Nanobody design against the putative septation protein SpoVG

The starting design was a 117-residue nanobody that sat along a strand and a neighboring helix of SpoVG, a putative bacterial septation protein. All structures here were modelled, and every verdict on binding was a prediction drawn from those models, not a measurement.

Target sequence: MEITEVSITPLEESRLKAYVNITFDEVFVIHGLRVIQGNHGMFVSMPARRLPDGSYKDIAHPITNAFRLKIQQVVLDAYKEIISENTLEKTEDQKQENVAVQ

Starting nanobody: QVQLQESGGGLVQPGGSLRLSCAASGSNTNFDIMGWYRQAPGKQRELVAAIYSNGLRLYADSVKGRFTISRDNAKNTVYLQMNSLKPEDTAVYYCTARYPGSETLYWGQGTQVTVSS

Modelled complex:
Amino acid sequence: MEITEVSITPLEESRLKAYVNITFDEVFVIHGLRVIQGNHGMFVSMPARRLPDGSYKDIAHPITNAFRLKIQQVVLDAYKEIISENTLEKTEDQKQENVAVQ
Amino acid sequence: QVQLQESGGGLVQPGGSLRLSCAASGSNTNFDIMGWYRQAPGKQRELVAAIYSNGLRLYADSVKGRFTISRDNAKNTVYLQMNSLKPEDTAVYYCTARYPGSETLYWGQGTQVTVSS
Repeated sequence: MEITEVSITPLEESRLKAYVNITFDEVFVIHGLRVIQGNHGMFVSMPARRLPDGSYKDIAHPITNAFRLKIQQVVLDAYKEIISENTLEKTEDQKQENVAVQ
Repeated sequence: QVQLQESGGGLVQPGGSLRLSCAASGSNTNFDIMGWYRQAPGKQRELVAAIYSNGLRLYADSVKGRFTISRDNAKNTVYLQMNSLKPEDTAVYYCTARYPGSETLYWGQGTQVTVSS
């Protein structure tokens, strides 16, 4: 099972950083994943629904730790790509504002 | 050194389509990520789409379902198919590339896309 596509809606909030959709094997999409800023770093939460008793339950989740870590790594790397390039454009490397501004 | 050359921009009516191409050339074209950023007048530059060397695609949600990124590794070329274009897609579109393990993002010169009646 391969992750083949990710889409990200970043938010300007302190805890909820983004909504995320993931496509598997080009054929199946899960909506409503979230990037959350926790006390010890960012993590990915699964889409959940509210149960009649007021508690929440994931509607989709990985069943192996290896796949959970794969989802987290892919999503957090993609989130960093979405947000970081706007703030790092002034490095001394050949990332050139001259080229980009033209 | 690496050169990124964009093509395919232009003027198009709302609802229309364009296909951007970006050919990479130079001594080393083994990029981990290639993609497209855009910048509209008075706005910050934003990632539109990216594609990893393993084929994983990343989209900003604002273009999901309308834009499709693809990559031809043999030609060192990345494509952006833009469908259902809207006036808010008007911007300069920049091709970008990054080597594995590097923080350096290479940029092309940009190609203008204008969506107007």

Residues are numbered sequentially along each chain, not by an antibody scheme. In CDR2, R57 and Y59 made backbone hydrogen bonds with the target strand at T4, V6 and I8, with framework residues D61 and K64 meeting the same strand. Binder L58 lay between that strand and the helix. Along the helix, binder I33 and R98 met target E81, binder L47 rested on target I82, and binder Y37 and L105 leaned against target E85.

1. G55Y and R57K changed two CDR2 residues. G55 had grazed target T4, while R57 had formed salt bridges with target E5 and E26. The variant scored far below the start, which remained the working design. K57 kept the backbone bonds but neither salt bridge, and Y55 added no real contact as the binder shifted. Either the lost bridges or the loss of glycine's backbone freedom could have been responsible.

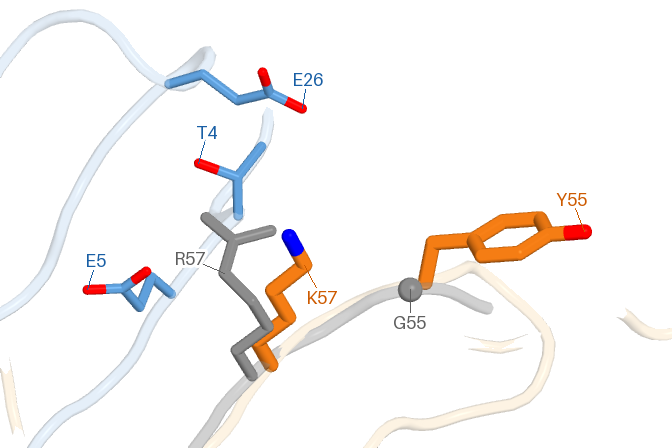
R57K and G55Y near target T4, E5 and E26, with old side chains gray, new ones orange and target residues blue. Throughout, dashed lines are the polar contacts of just the one model drawn; only those that persist from model to model count as bonds in the text.

2. L56I and Y59V put beta-branched residues into CDR2. L56 had lain against target I3, T4 and E5, and Y59 had touched target E5 alongside its backbone bonds. The modelled interaction got stronger, and both replacements entered the working design. I56 now reached target I3 and V74, although the shifted binder lost its backbone bonds to target I8. Better hydrophobic packing or the strand preference of branched residues may have outweighed that loss.

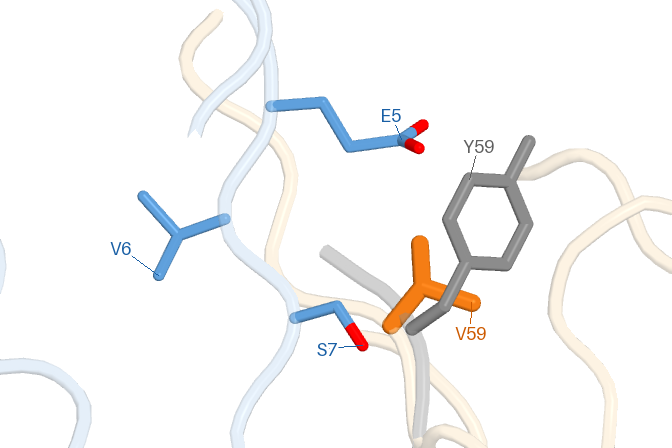
Y59V beside target E5, V6 and S7.

3. R98Y and L105F placed aromatic rings in CDR3. R98 had paired with target E81, while L105 had a backbone bond to target T87 and rested on target L88. Predicted affinity was far lower, and the pair was dropped. No reliable binding position emerged. Removing a positive charge beside an acidic helix was a plausible cause, though the added bulk could also have mattered.

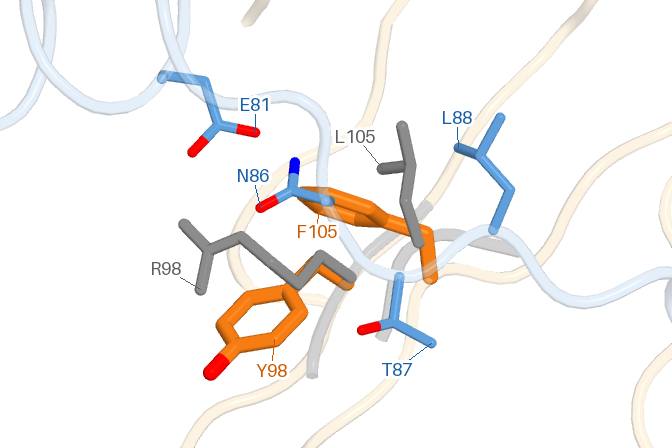
L105F and R98Y laid onto the earlier design's pose, with target E81, N86, T87 and L88.

4. R98K and L105D replaced the same residues, the partners of target E81 and of target T87 and L88. This variant ranked lower than the working design. K98 preserved the salt bridge, but D105 only brushed target Q94, and binder W107 left target L88. The aspartate probably suited this acidic region poorly, although its effect was not isolated.

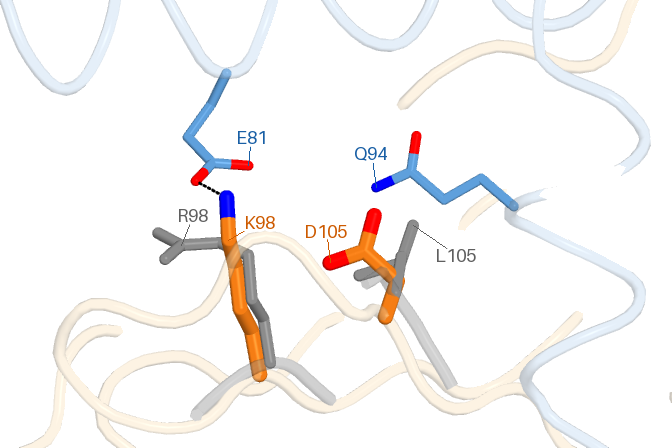
L105D and R98K with target E81 and Q94, the old binder laid onto the new pose.

5. R57K was combined with Y99D in CDR3. R57 had bridged to target E5 and E26, whereas Y99 had no lasting contact. The ranking was essentially unchanged, and the working design stood. K57 again lost both bridges, but in the shifted pose binder Y52, D61 and K64 gained polar contacts with target D77, S7 and E5, respectively. These may have compensated, so the arginine was not indispensable in every setting.

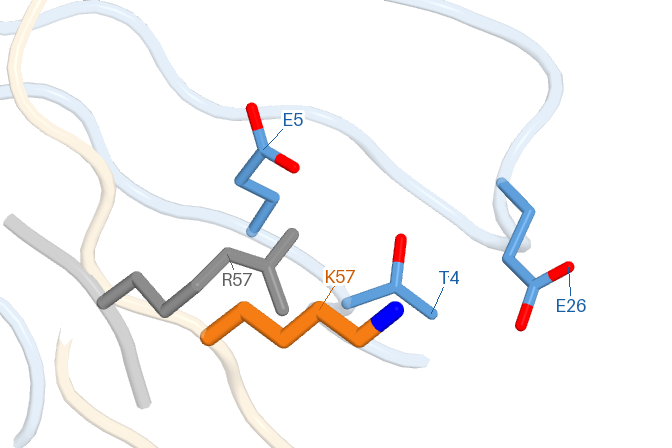
R57K with target T4, E5 and E26.

6. G101D added a charge at a CDR3 position that had made no stable contact with SpoVG. It scored about level with the working design and was not adopted. D101 found no partner either, which probably explained the indifference.

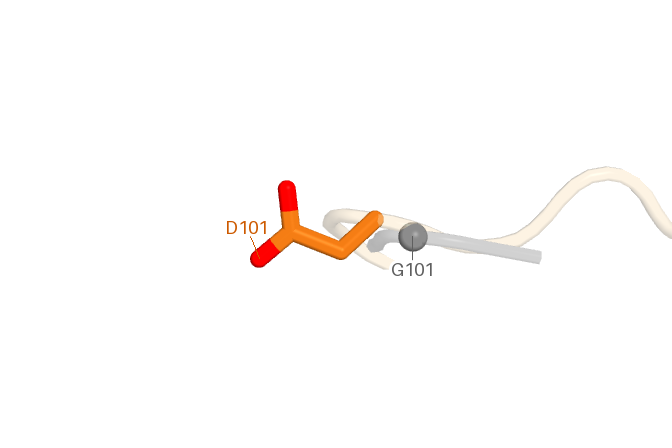
G101D, with no target residue near enough to draw.

7. I56L restored the original leucine, and L105V shortened a CDR3 side chain. I56 had touched target I3 and V74, and L105 target T87 and L88. The calculation disfavored the pair. L56 returned to target I3, T4 and E5 without reaching V74, while V105 held no steady contact. Either loss of hydrophobic packing could have accounted for the decline.

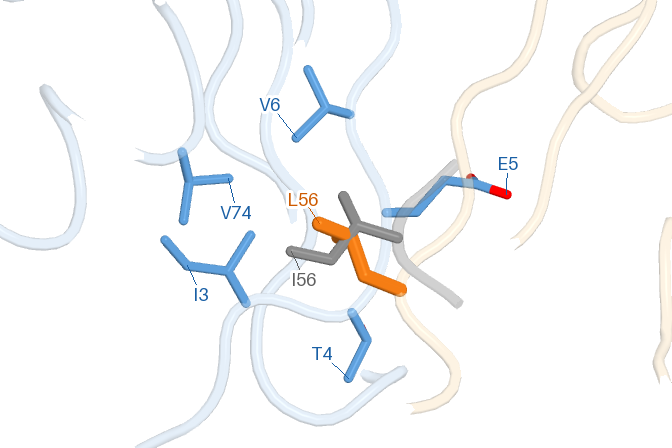
I56L among target I3, T4, E5, V6 and V74.

8. Y52D replaced a CDR2 tyrosine that had only skimmed target D77, A78 and E81. The modelled interaction got much weaker, and the binder could not be placed with confidence. An aspartate between two target carboxylates would probably have been repelled, and the ring itself was gone too.

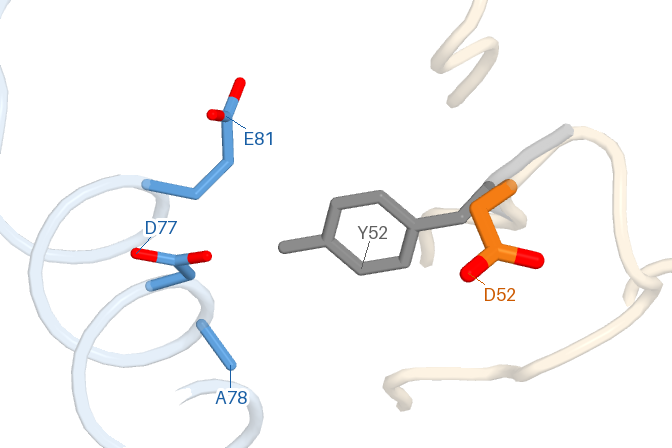
Y52D laid onto the earlier design's pose, near target D77, A78 and E81.

9. Y52S put a small, neutral residue in place of the same lightly touching tyrosine. It ranked far lower than the working design. S52 made no lasting contact, and binder I33 and L105 lost their packing on target E81 and L88, respectively. Charge alone therefore could not explain this position's sensitivity; the ring probably helped seat the binder against the helix.

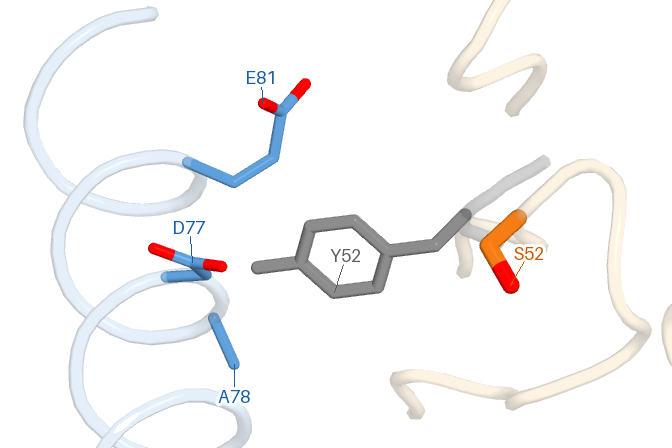
Y52S facing target D77, A78 and E81.

10. L105R exchanged the leucine that had contacted target T87 and L88 for an arginine. Predicted affinity was higher, and R105 joined the working design. It formed salt bridges with target E81 and E85, while binder W107 moved from target L88 to E85. This single replacement suggested that matching the helix's negative charge was worth more than the leucine's contacts farther along the chain.

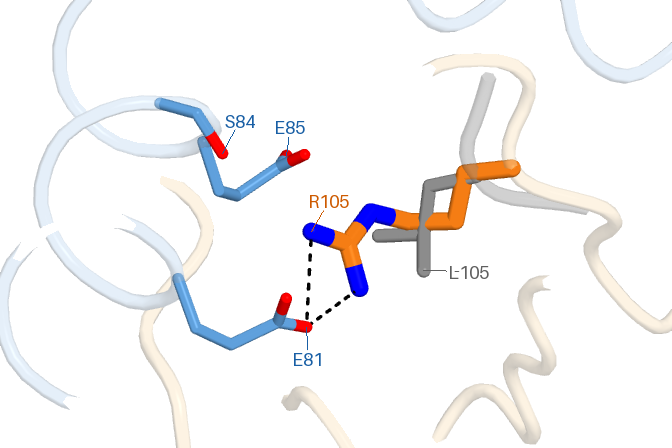
L105R with target E81, S84 and E85, the old binder laid onto the new pose.

11. I33Y in CDR1 came with R57H. I33 had rested against target E81, and R57 had paired with target E5 and E26. The variant scored far below the working design. Y33 hydrogen-bonded to target E81 and other polar contacts appeared, but H57 made neither salt bridge, and binder Y37, R105 and W107 lost contacts with target E85. The new bonds apparently could not offset the losses on both strand and helix.

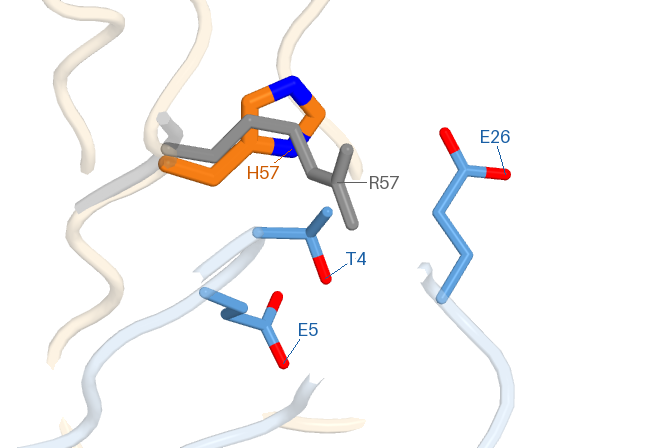
R57H near target T4, E5 and E26.

12. I56V and L58F resized two hydrophobic CDR2 residues. I56 had met target I3 and V74, and L58 had nestled among target V6, A78 and I82. The calculation strongly disfavored the combination and gave no dependable pose. Phenylalanine may have been too large for the space between strand and helix, or valine too short to reach its partners.

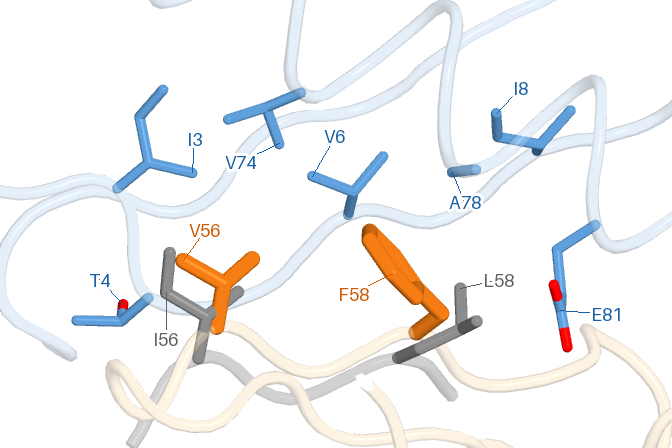
L58F and I56V with target I3, T4, V6, I8, V74, A78 and E81.

13. V59Y and R105L restored two starting residues. V59 had contacted target E5 and V6, and R105 had bridged target E81 and E85. The modelled interaction got weaker, so neither reversal was kept. Y59 regained its backbone bond to target I8, and L105 contacted target T87, L88 and E89, but binder Y37 and W107 left target E85. As in trial 10, the arrangement with the salt bridges seemed preferable.

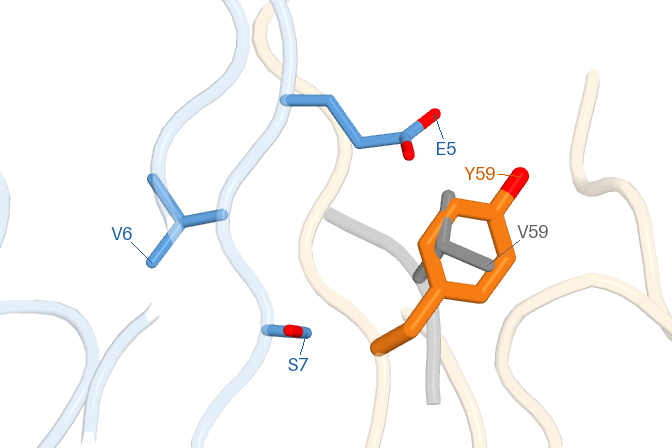
V59Y beside target E5, V6 and S7.

14. Y52E and I56Q made CDR2 more polar. Y52 had lightly touched target D77, A78 and E81, and I56 had lain on target I3 and V74. The pair ranked far lower, with no trustworthy placement. That agreed with the earlier replacements of Y52, so the glutamine's own effect remained unknown.

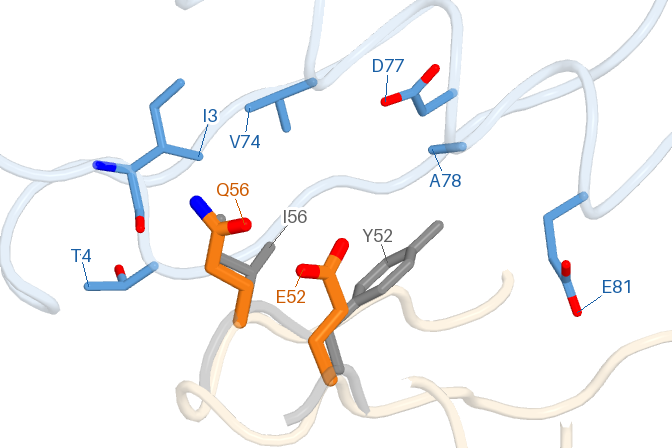
I56Q and Y52E laid onto the earlier design's pose, with target I3, T4, V74, D77, A78 and E81.

15. I33L was paired with Y106L in CDR3. I33 had leaned on target E81, while Y106 had no persistent contact. The variant scored above the working design and took its place. L33 still touched target E81 and L106 remained unengaged, but binder Y37 gained a hydrogen bond to target E81, and binder Y52 now bonded to and packed against target D77. The benefit was probably indirect and could not be assigned to either replacement alone.

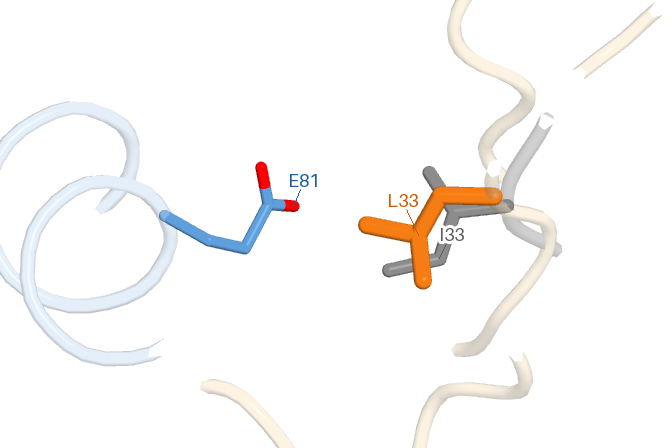
I33L against target E81.

16. L33Y and L58I replaced two leucines, the first resting on target E81 and the second on target V6, A78 and I82. Predicted affinity was much lower. I58 retained only target A78, and although Y33 hydrogen-bonded to target E81, binder R105 lost target E85. Isoleucine's shape may have filled the groove poorly. Tyrosine was also suspect, since both variants containing Y33 lost that same salt bridge.

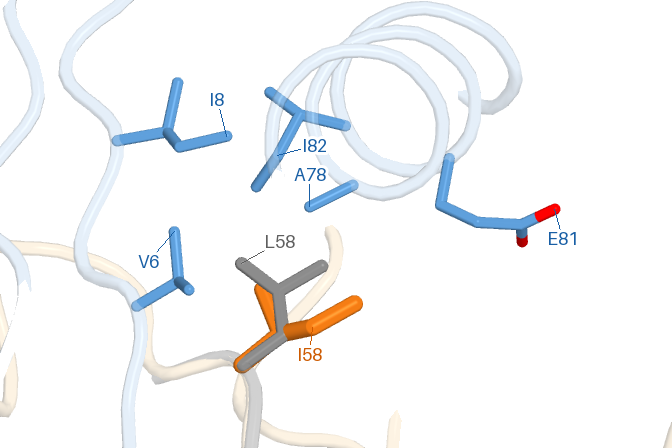
L58I among target V6, I8, A78, E81 and I82.

17. Y52D and R105L altered two contacts with the helix. Y52 had hydrogen-bonded to target D77 and the backbone of A78, and R105 had paired with target E81 and E85. The result fell far below the working design, and no convincing pose was found. Both replacements made the binder's charge less complementary to the helix, and earlier single changes had favored tyrosine and arginine here.

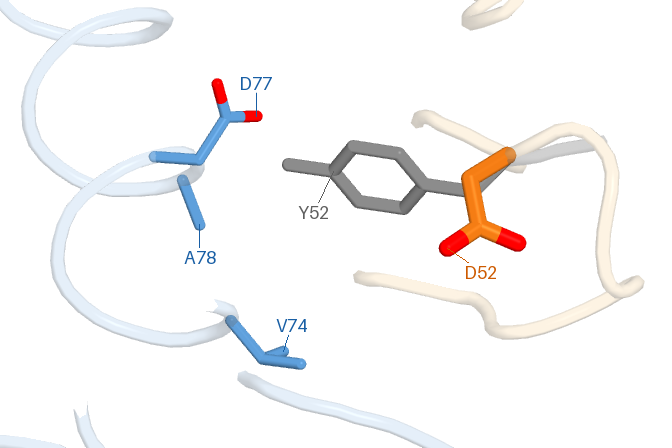
Y52D laid onto the earlier design's pose, near target V74, D77 and A78.

18. R57K and V59Y changed the strand-pairing residues. Both had touched target E5, with R57 forming salt bridges to it and to target E26. The variant ranked lower and was set aside. K57 lost those bridges, Y59 did not recover the bond to target I8, and binder Y37 and R105 slipped off target E85. Reduced charge pairing was a likely contributor, though the two replacements could not be separated.

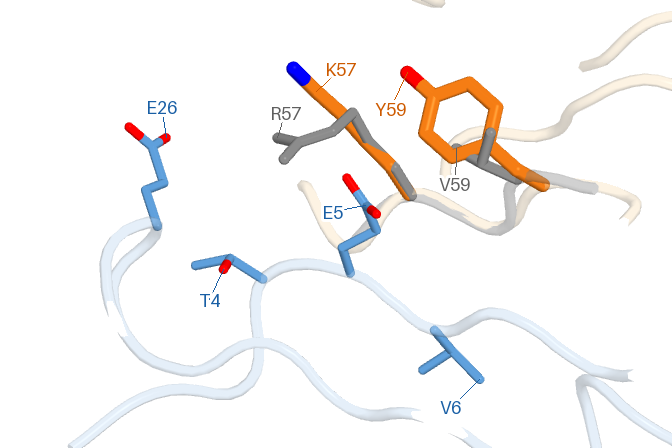
R57K and V59Y with target T4, E5, V6 and E26.

The best design came from trial 15 and carried I33L, L56I, Y59V, L105R and Y106L. It ranked far higher than the start, and its interface was predicted with confidence.

Final nanobody: QVQLQESGGGLVQPGGSLRLSCAASGSNTNFDLMGWYRQAPGKQRELVAAIYSNGIRLVADSVKGRFTISRDNAKNTVYLQMNSLKPEDTAVYYCTARYPGSETRLWGQGTQVTVSS

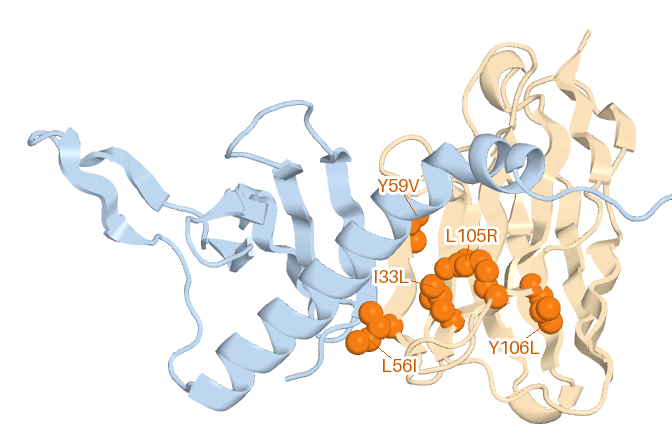
The whole final complex, with the target pale blue, the binder pale orange and side chains that differ from the start as orange spheres.

On the SpoVG strand, the predictions favored backbone pairing with target T4 and V6 through binder positions 57 and 59. Arginine at 57 added salt bridges to target E5 and E26 that lysine and histidine did not, although one lysine variant held level. Between strand and helix, medium aliphatic side chains fared best: binder I56, introduced together with V59, against target I3 and V74, and binder L58 against target V6, A78 and I82.

Along the acidic helix, the predictions favored positive charge at binder 98 and 105, facing target D77, E81 and E85, and tyrosine at binder 52. Binder L33, Y37, L47 and W107 supplied the surrounding packing. The calculation disfavored small or acidic residues at 52, even when the tyrosine's contacts looked slight, and preferred arginine to leucine at 105. Tyrosine at 33 or 98, phenylalanine or isoleucine at 58, and aspartate, valine or phenylalanine at 105 also appeared worth avoiding, though each was tested only alongside another replacement.